# Mutating a nanobody against odorant-binding protein 18a

The target is odorant-binding protein 18a from the ananassae subgroup: MAVPRHSLVCLSFLLSFTICFAAEDCLKVYNLTSKKVESVPPSTPVSEVPHNIKCYSRCIIDEYFGDDDKIDLKRLENRARDDEKVILADCKQKYDDDSSDRCDYAYKIIQCLYLGRVN

The starting nanobody, numbered sequentially along its chain, is: QVQLVESGGGLVQAGGSLRLACIASGRSFSLLGMAWFRQAPGKEREFVAAIIPIFFAKYYGESVKGRFTISRDNAKNTVYLQMNRLKPEDTAVYFCAADFSLFTRAGKPDSYDFWGQGTQVTVSS

Structure prediction before any mutation:
């Protein structure tokens, strides 16, 4: 269920198919503004992050998820740097077996990558 | 396969303001880390500002903090640099840069794979 590029518009989520909007459309889908997303410091404990913000994060990185609903490093091959791939592999080891919630998992992975780069 | 086109440069008096824009062509703009760098004649390229996509986190070079603001409009595939209280030492060619890495190292030019051609900003005293 890939999210197509922003030039493709899939209007009817009443048909239960994938929302095919750009990143700002993920904001619209989860009833967010960029200011609301920005207002949450990146180091905020994941349990304290509003659920819709975590789902927004899952939405904008959807193309990197594999069939097992986990981050697929092969899908990042042309997008991530070697140092980011190493950090992300470590993050996957930490969280791939941790959470059943798709949004929580996505946010944990993103936060882990961010904090690993900042070290 | 990302092309970046800067605009909004020009001549301005010290104390004035300018707003630069960088339009990105290509797909996945929402995933791009975007930055501004500048280069004055005979000087090394200097980091100005960056905005990364996931947290909309913003980073600024020390010499521009409090005066410059980076922002992005994902609907227009555009990143902006609002430059206020301009000084003659802000005179430079300003380059838009982009990278697909989710958490780009904001201040490092070699973190960015794609570059615009630059726009001249001249601040007269």
């Amino acid at each position: 269920m890939a999210v197509p590029r922003h030039s493709l518009v899939c209007l009817s989520f009443l048909l239960s198919f994938t929302i095919c909007f750009a990143a700002e459309d993920c904001l619209k889908v989860y009833n967010l503004t960029s200011k609301k997303v920005e207002s949450v410091p990146p180091s905020t404990p994941v349990s304290e992050v509003p659920h819709n913000i975590k789902c927004y994060s899952r939405c904008i990185i959807d193309e990197y998820f594999g069939d097992d609903d986990k981050i697929d490093l092969k899908r990042l091959e042309n997008r991530a740097r070697d140092d980011e791939k190493v950090i992300l592999a470590d993050c996957k080891q930490k969280y791939d077996d941790d959470s059943s919630d798709r949004c929580d998992y996505a946010y944990k992975i993103i936060q882990c990558l961010y904090l690993g780069r900042v070290n | 396969q990302v092309q970046l086109v800067e605009s909004g440069g020009g001549l301005v008096q010290a104390g004035g303001s300018l707003r630069l824009a960088c339009i990105a062509s290509g797909r996945s703009f929402s995933l791009l880390g975007m930055a501004w760098f500048r280069q004055a004649p005979g000087k090394e390229r200097e980091f100005v500002a960056a905005i990364i996509p996931i947290f909309f986190a913003k980073y600024y070079g020390e010499s521009v903090k409090g005066r410059f603001t980076i922002s992005r409009d994902n609907a227009k595939n555009t990143v902006y640099l609002q430059m206020n209280r301009l000084k003659p030492e802000d005179t430079a060619v300003y380059f838009c840069a982009a990278d697909f890495s989710l958490f780009t190292r904001a201040g490092k030019p070699d973190s960015y794979d794609f570059w615009g051609q630059g726009t001249q900003v001249t601040v007269s005293s």

Every structure and binding outcome here is computed, and none is measured.

## Round 1: S101->G

S101->G is expected to leave the complex about as strong as before. In CDR3, S101 hydrogen-bonds to target R81 and E84, whereas glycine only grazes target R79. Those bonds therefore seem to contribute little. The starting design remains the parent.

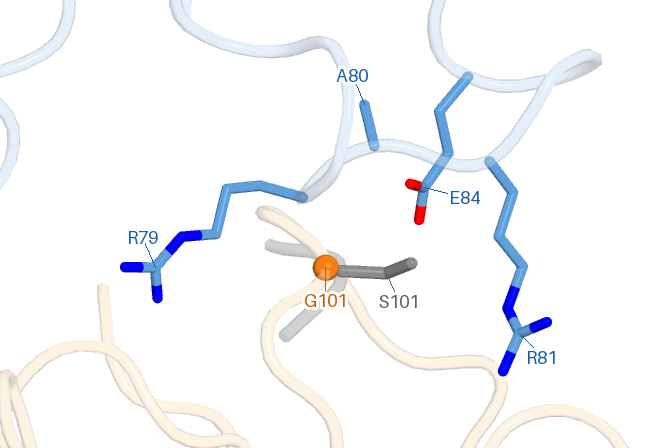
S101->G near target R79, R81 and E84, with the old side chain gray, the new one orange and target residues blue. These views use one predicted model apiece and draw its polar contacts as dashes; the text goes by what most predictions agree on, which may be fewer bonds.

## Round 2: R27->H + D113->E

For R27->H + D113->E, the prediction is no real change in affinity. CDR1 position 27 makes no lasting contact either way, and CDR3 position 113 gives up a faint touch on target R81. Even the loss of binder D99's salt bridge to R81 and binder Y59's hydrogen bond to target Y114 is tolerated. The parent stays.

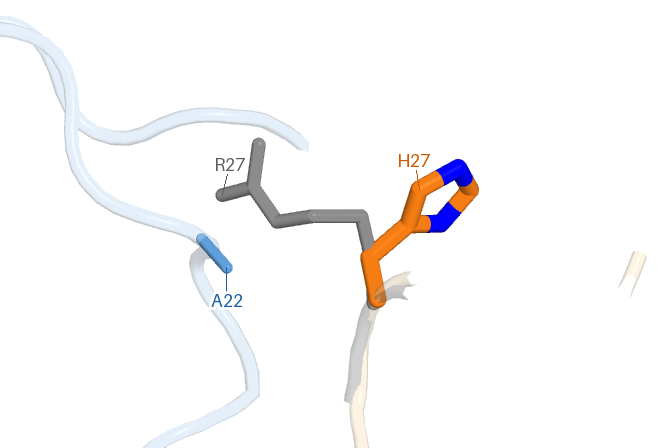
R27->H near target A22, with the old binder laid onto the new pose.

## Round 3: G33->D + S101->V

G33->D + S101->V improves predicted binding. D33, in CDR1, has no stable contact, like the glycine before it. V101 trades the serine's bonds to target R81 and E84 for light contact with target I61 and Y64. A small nonpolar group may suit that greasy surface, but neither mutation can be credited alone. This design becomes the parent.

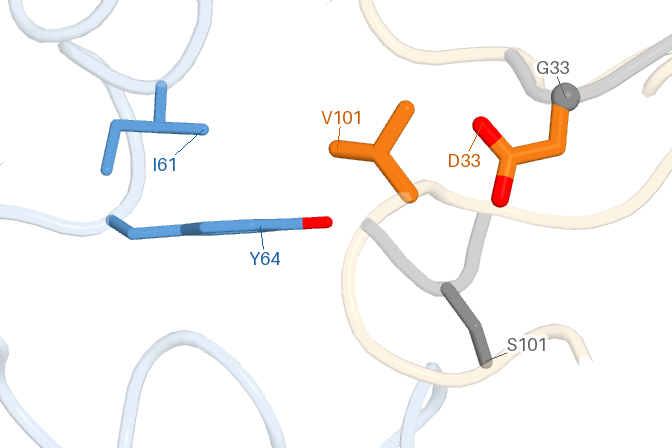
S101->V and G33->D with target I61 and Y64, the old binder laid onto the new pose.

## Round 4: R105->K

Applied to the parent, R105->K is binding-neutral in the model. The CDR3 arginine only brushes target R117, while lysine lies against it more fully. Both put a positive charge beside another, which may be why closer contact brings no benefit. The parent is kept.

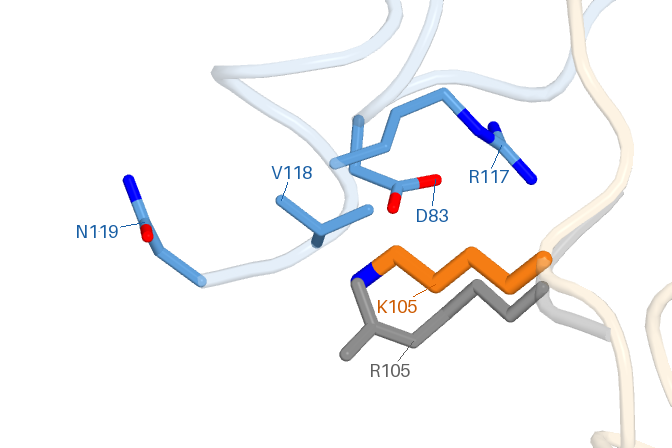
R105->K beside target D83, R117, V118 and N119.

## Round 5: L31->I + L102->F + T104->A + S111->T

Incorporating L31->I + L102->F + T104->A + S111->T is predicted to alter affinity little. In CDR3, F102 keeps the leucine's contacts with target I61, Y64 and L113 and also reaches I110. Meanwhile, CDR1 position 31 retains only target I60, shedding I61, E63 and Y64, and position 104 loses a backbone hydrogen bond to target R117. Position 111 still skims target R81. Gains and losses may cancel, and the parent stands.

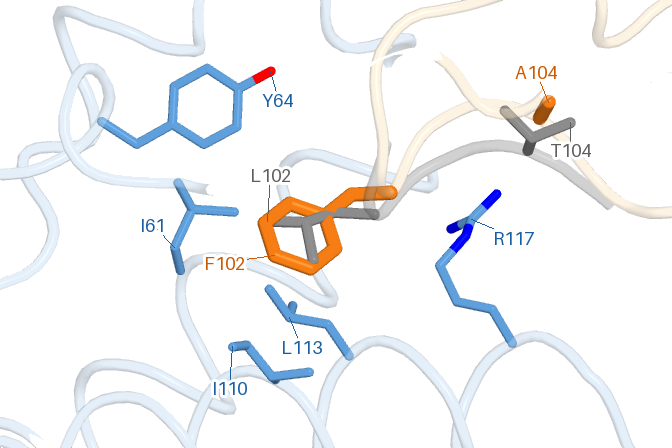
L102->F and T104->A with target I61, Y64, I110, L113 and R117.

## Round 6: F55->H + Y59->M + L102->E + S111->Y

With F55->H + Y59->M + L102->E + S111->Y in place, the target is predicted to be engaged far worse, and no reliable pose emerges. In the parent, CDR2's F55 rests on target P42, Y107, I110 and Y114, Y59 hydrogen-bonds to target Y114, and L102 covers another nonpolar patch. Polar or charged replacements at 55 and 102 plausibly spoil these hydrophobic contacts, though the blame cannot be divided. The mutations are dropped.

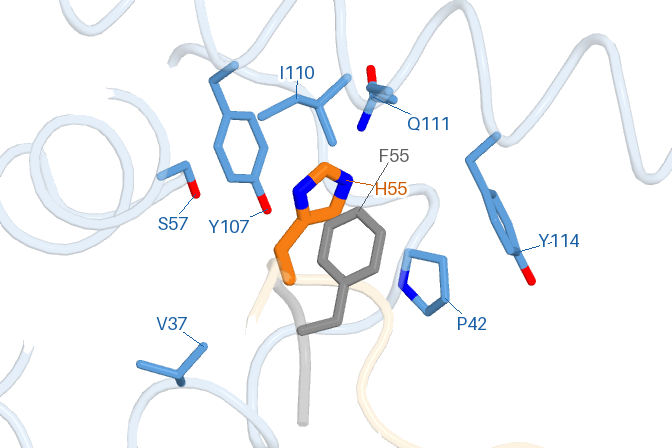
F55->H among target P42, Y107, I110 and Y114.

## Round 7: F29->S

F29->S is expected to strengthen the complex. Neither side chain at this CDR1 position holds a steady contact, although framework N74 gains a hydrogen bond to target Y56. The effect seems indirect, perhaps a change in how the loop settles. S29 is carried forward.

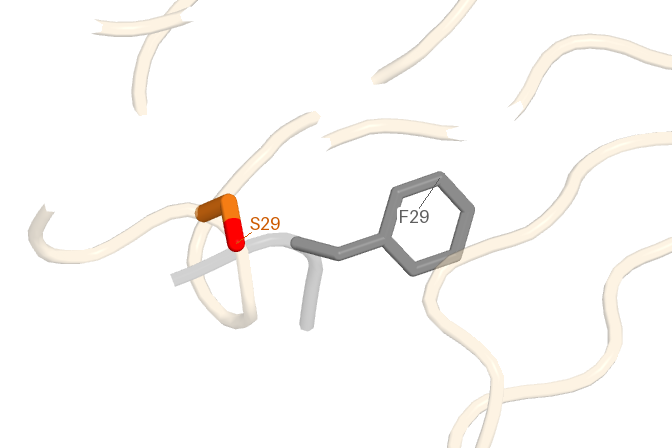
F29->S, with no target residue close enough to be drawn.

## Round 8: D33->T + F56->V + T104->G + D110->G

For D33->T + F56->V + T104->G + D110->G, the predicted result is a large loss of affinity, with no dependable pose. In the parent, CDR2's F56 spreads over target L27, S34, V37, E38 and Y56, and T104's backbone bonds to target R117, while D33 and D110 make little or no contact. Losing the ring may hurt, or the glycines may loosen CDR3, but the cause is unresolved. The parent is retained.

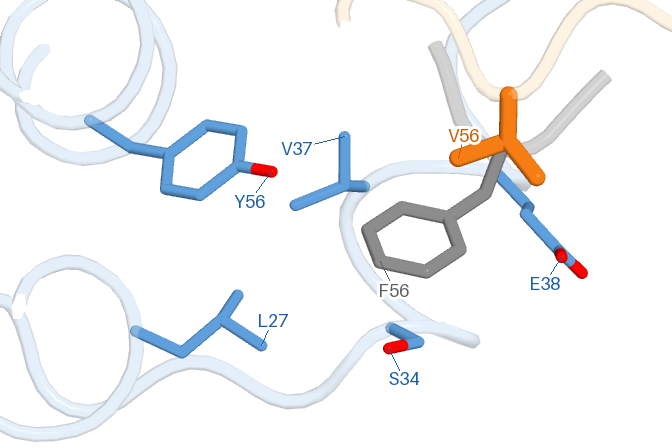
F56->V beside target L27, S34, V37, E38 and Y56.

## Round 9: L31->D + P53->I + F56->A + A57->R

L31->D + P53->I + F56->A + A57->R improves modelled binding, and the pose shifts. In CDR2, I53 keeps the backbone bond to target Y56 and adds contact with target I60. A56 covers only target S34 and V37, but R57, where alanine had no steady contact, lies along target E38 and P42 and hydrogen-bonds to the E38 backbone.

These additions may offset the missing ring, which is evidently dispensable in this setting. D31 swaps leucine's packing for an unpromising position near the like charge of target E63, so not every mutation need be helping. The whole set enters the parent.

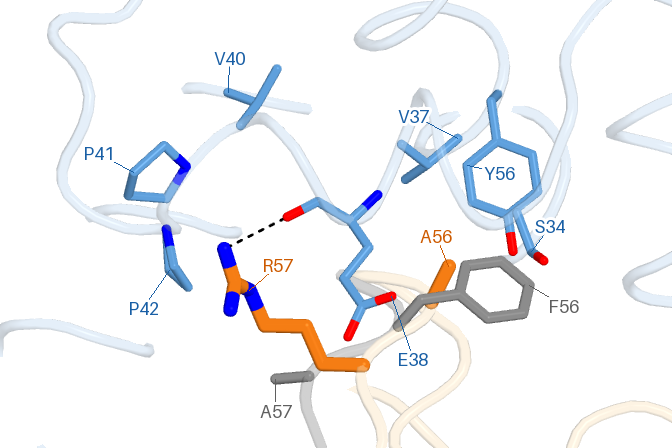
F56->A and A57->R with target S34, V37, E38, P42 and Y56.

## Round 10: F100->K

Applied to the parent, F100->K disfavors predicted binding. The CDR3 phenylalanine rests against target R79. Lysine keeps that contact, reaches target Y64 and forms a salt bridge with target E63. However, the pose moves, binder D110 and D113 lose their bonds to target R81, and binder R105 ends up near that positive residue. The new salt bridge apparently cannot pay for the rearrangement, so F100 stays.

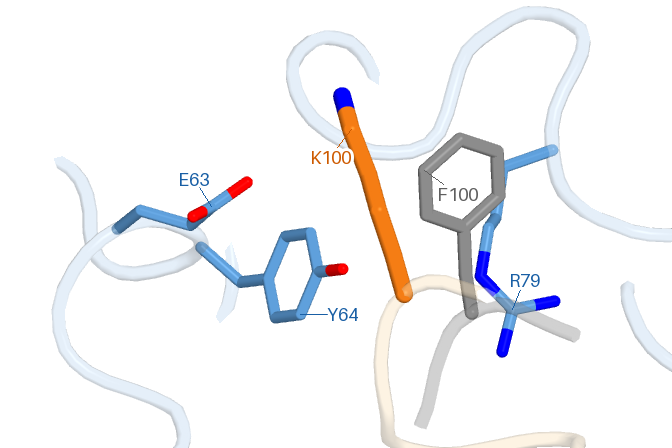
F100->K with target E63, Y64 and R79.

## Round 11: R105->Y + G107->R

Incorporating R105->Y + G107->R is predicted to boost affinity. Y105 lies against target R117 without the arginine's like charge and hydrogen-bonds to the backbone of target G116. Position 107 has no lasting contact before or after. Elsewhere, binder D33 bonds to target Y114, binder I54 packs against the same residue, and binder I52 meets target V118. Relief of repulsion is a plausible cause, though Y105 is not tested alone. Both mutations join the parent.

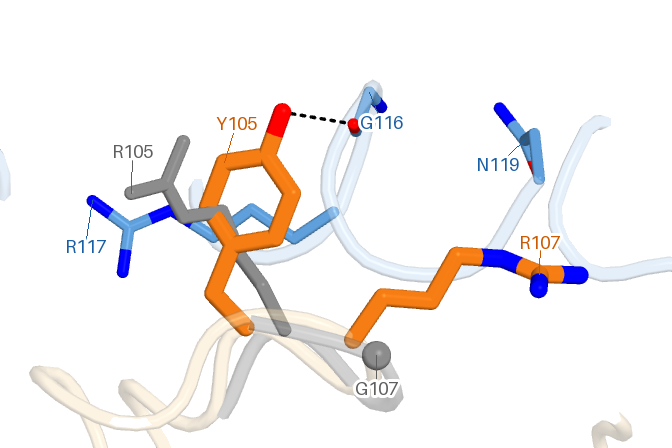
R105->Y and G107->R with target G116, R117 and N119.

## Round 12: L102->R + T104->R

With L102->R + T104->R in place, modelled engagement is far worse than the parent's. R102 bonds to the backbone of target I60 but loses the leucine's contact with target L113 and its backbone bond to target Y114. R104 reaches target R79 and E84, which threonine did not. The pose shifts, and binder D33, I52 and I54 lose the contacts gained in round 11. Added positive charge probably suits neither the nonpolar patch nor the nearby arginines. The pair is discarded.

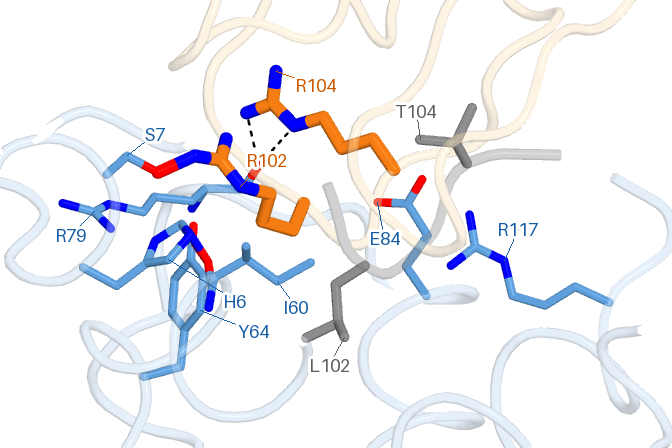
L102->R and T104->R with target I60, Y64, R79, E84 and R117.

## Round 13: F55->M + V101->F

F55->M + V101->F is expected to weaken the complex greatly. M55 keeps most of the ring's partners and adds target Y107 and Q111, but loses V118. F101 presses on target I60 and I61, which valine only brushed. The pose shifts, breaking binder D33's bond to target Y114 and binder I53's to target Y56. Since both replacements are hydrophobic, shape is the likelier problem. The parent is unchanged.

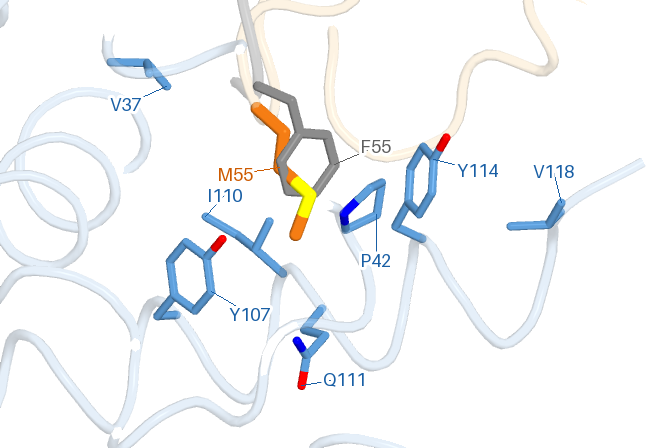
F55->M among target P42, Y107, I110, Q111, Y114 and V118.

## Round 14: L102->E + Y105->R

For L102->E + Y105->R, the prediction is a steep loss of affinity, without a trustworthy pose. Glutamate would put a charge where leucine covers target I61, Y64 and L113, while arginine would again face target R117. Earlier parents hold a pose with R105, which casts more suspicion on E102. Neither is adopted.

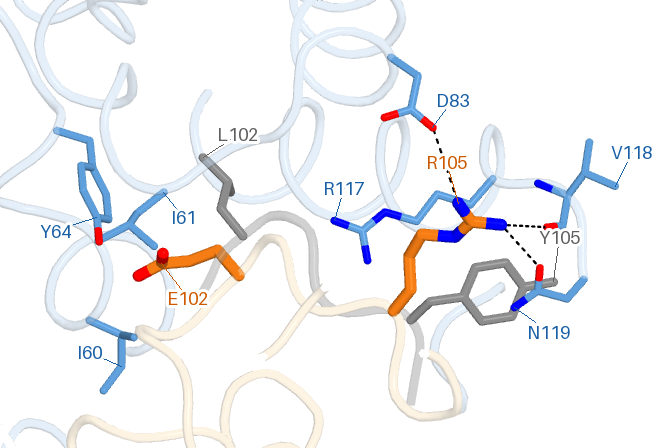
L102->E and Y105->R with target I61, Y64, R117 and V118.

## Round 15: Y59->H

Y59->H sharply weakens predicted binding. The CDR2 tyrosine lies against target V118 and hydrogen-bonds to its backbone, while the shorter histidine makes no stable contact. The pose shifts, and binder D33, I52 and I54 lose contacts with target Y114 and V118. This lone mutation suggests that the tyrosine's reach steadies the surrounding interface. Y59 stays.

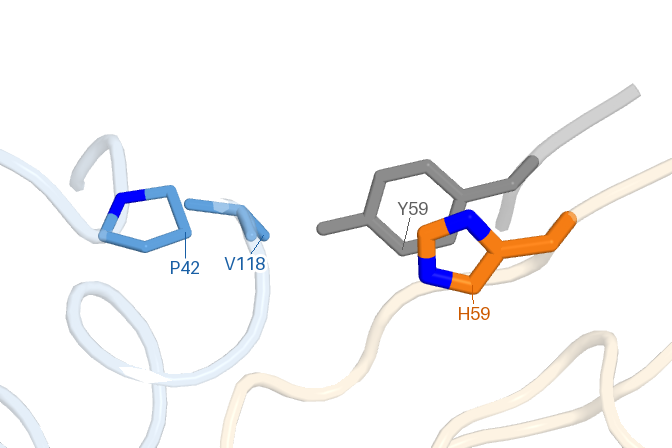
Y59->H near target P42 and V118.

## Round 16: S28->V + S30->T + F55->V + Y59->F

Applied to the parent, S28->V + S30->T + F55->V + Y59->F strongly disfavors binding in the model. In CDR1, V28 still meets target I19, but T30 loses the serine's hydrogen bonds to target E63 and R79. V55 no longer packs into the ring's hydrophobic site, and F59, lacking a hydroxyl, loses the hold on target V118. Any of these losses could contribute, and the set is rejected.

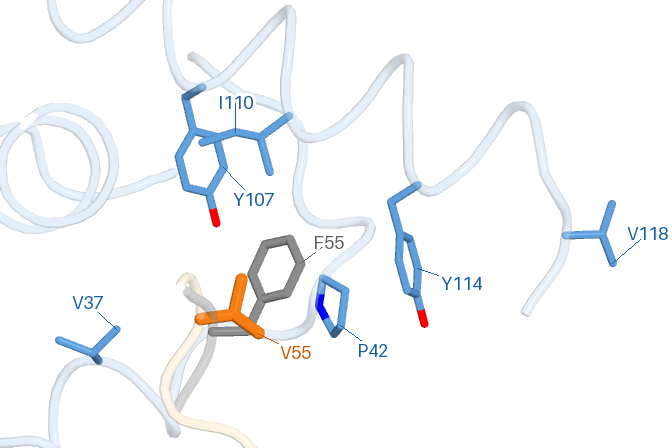
F55->V with target P42, Y107, I110, Y114 and V118.

## What this target wants from a binder

The best design comes from round 11 and carries F29->S + L31->D + G33->D + P53->I + F56->A + A57->R + S101->V + R105->Y + G107->R. It is predicted to bind far better than the starting nanobody, with a confidently modelled interface.

Its sequence is: QVQLVESGGGLVQAGGSLRLACIASGRSSSDLDMAWFRQAPGKEREFVAAIIIIFARKYYGESVKGRFTISRDNAKNTVYLQMNRLKPEDTAVYFCAADFVLFTYARKPDSYDFWGQGTQVTVSS

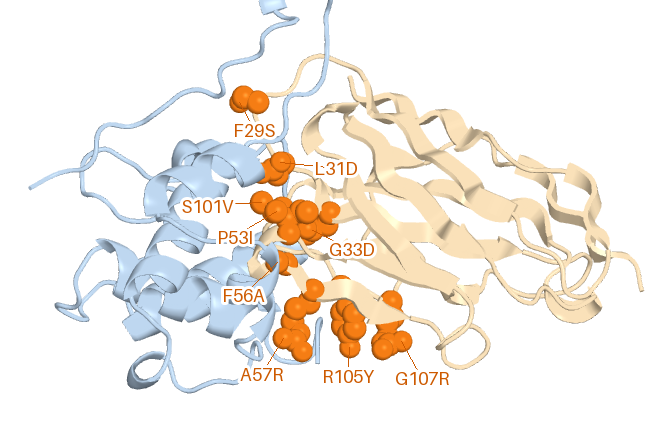
The final complex, with the target pale blue, the binder pale orange and side chains that differ from the start as orange spheres.

The predictions favor a hydrophobic core. In CDR2, I52, I54 and F55 together cover target P42, I60, I110, Y114 and V118. In CDR3, L102 covers target I61, Y64 and L113, and F103 sits against target L76, L88 and L113. Position 102 appears to need a nonpolar side chain, leucine or possibly phenylalanine.

Around that core, they favor tyrosine at binder position 59 for target V118 and phenylalanine at 100 for target R79, each supported by a single mutation, as is serine at 29, which finally bonds to target E63. With support only from combinations, they favor tyrosine at 105 beside target R117, valine at 101, aspartate at 33 for target Y114, and alanine at 56 with arginine at 57 along target E38.

The predictions argue against charge at binder position 102, against replacing F55 or Y59, and against added positive charge near target R79, R81 and R117, although F55 and L102 are only ever changed alongside other residues. A new salt bridge or hydrogen bond is no assurance of better predicted binding when it displaces the existing fit.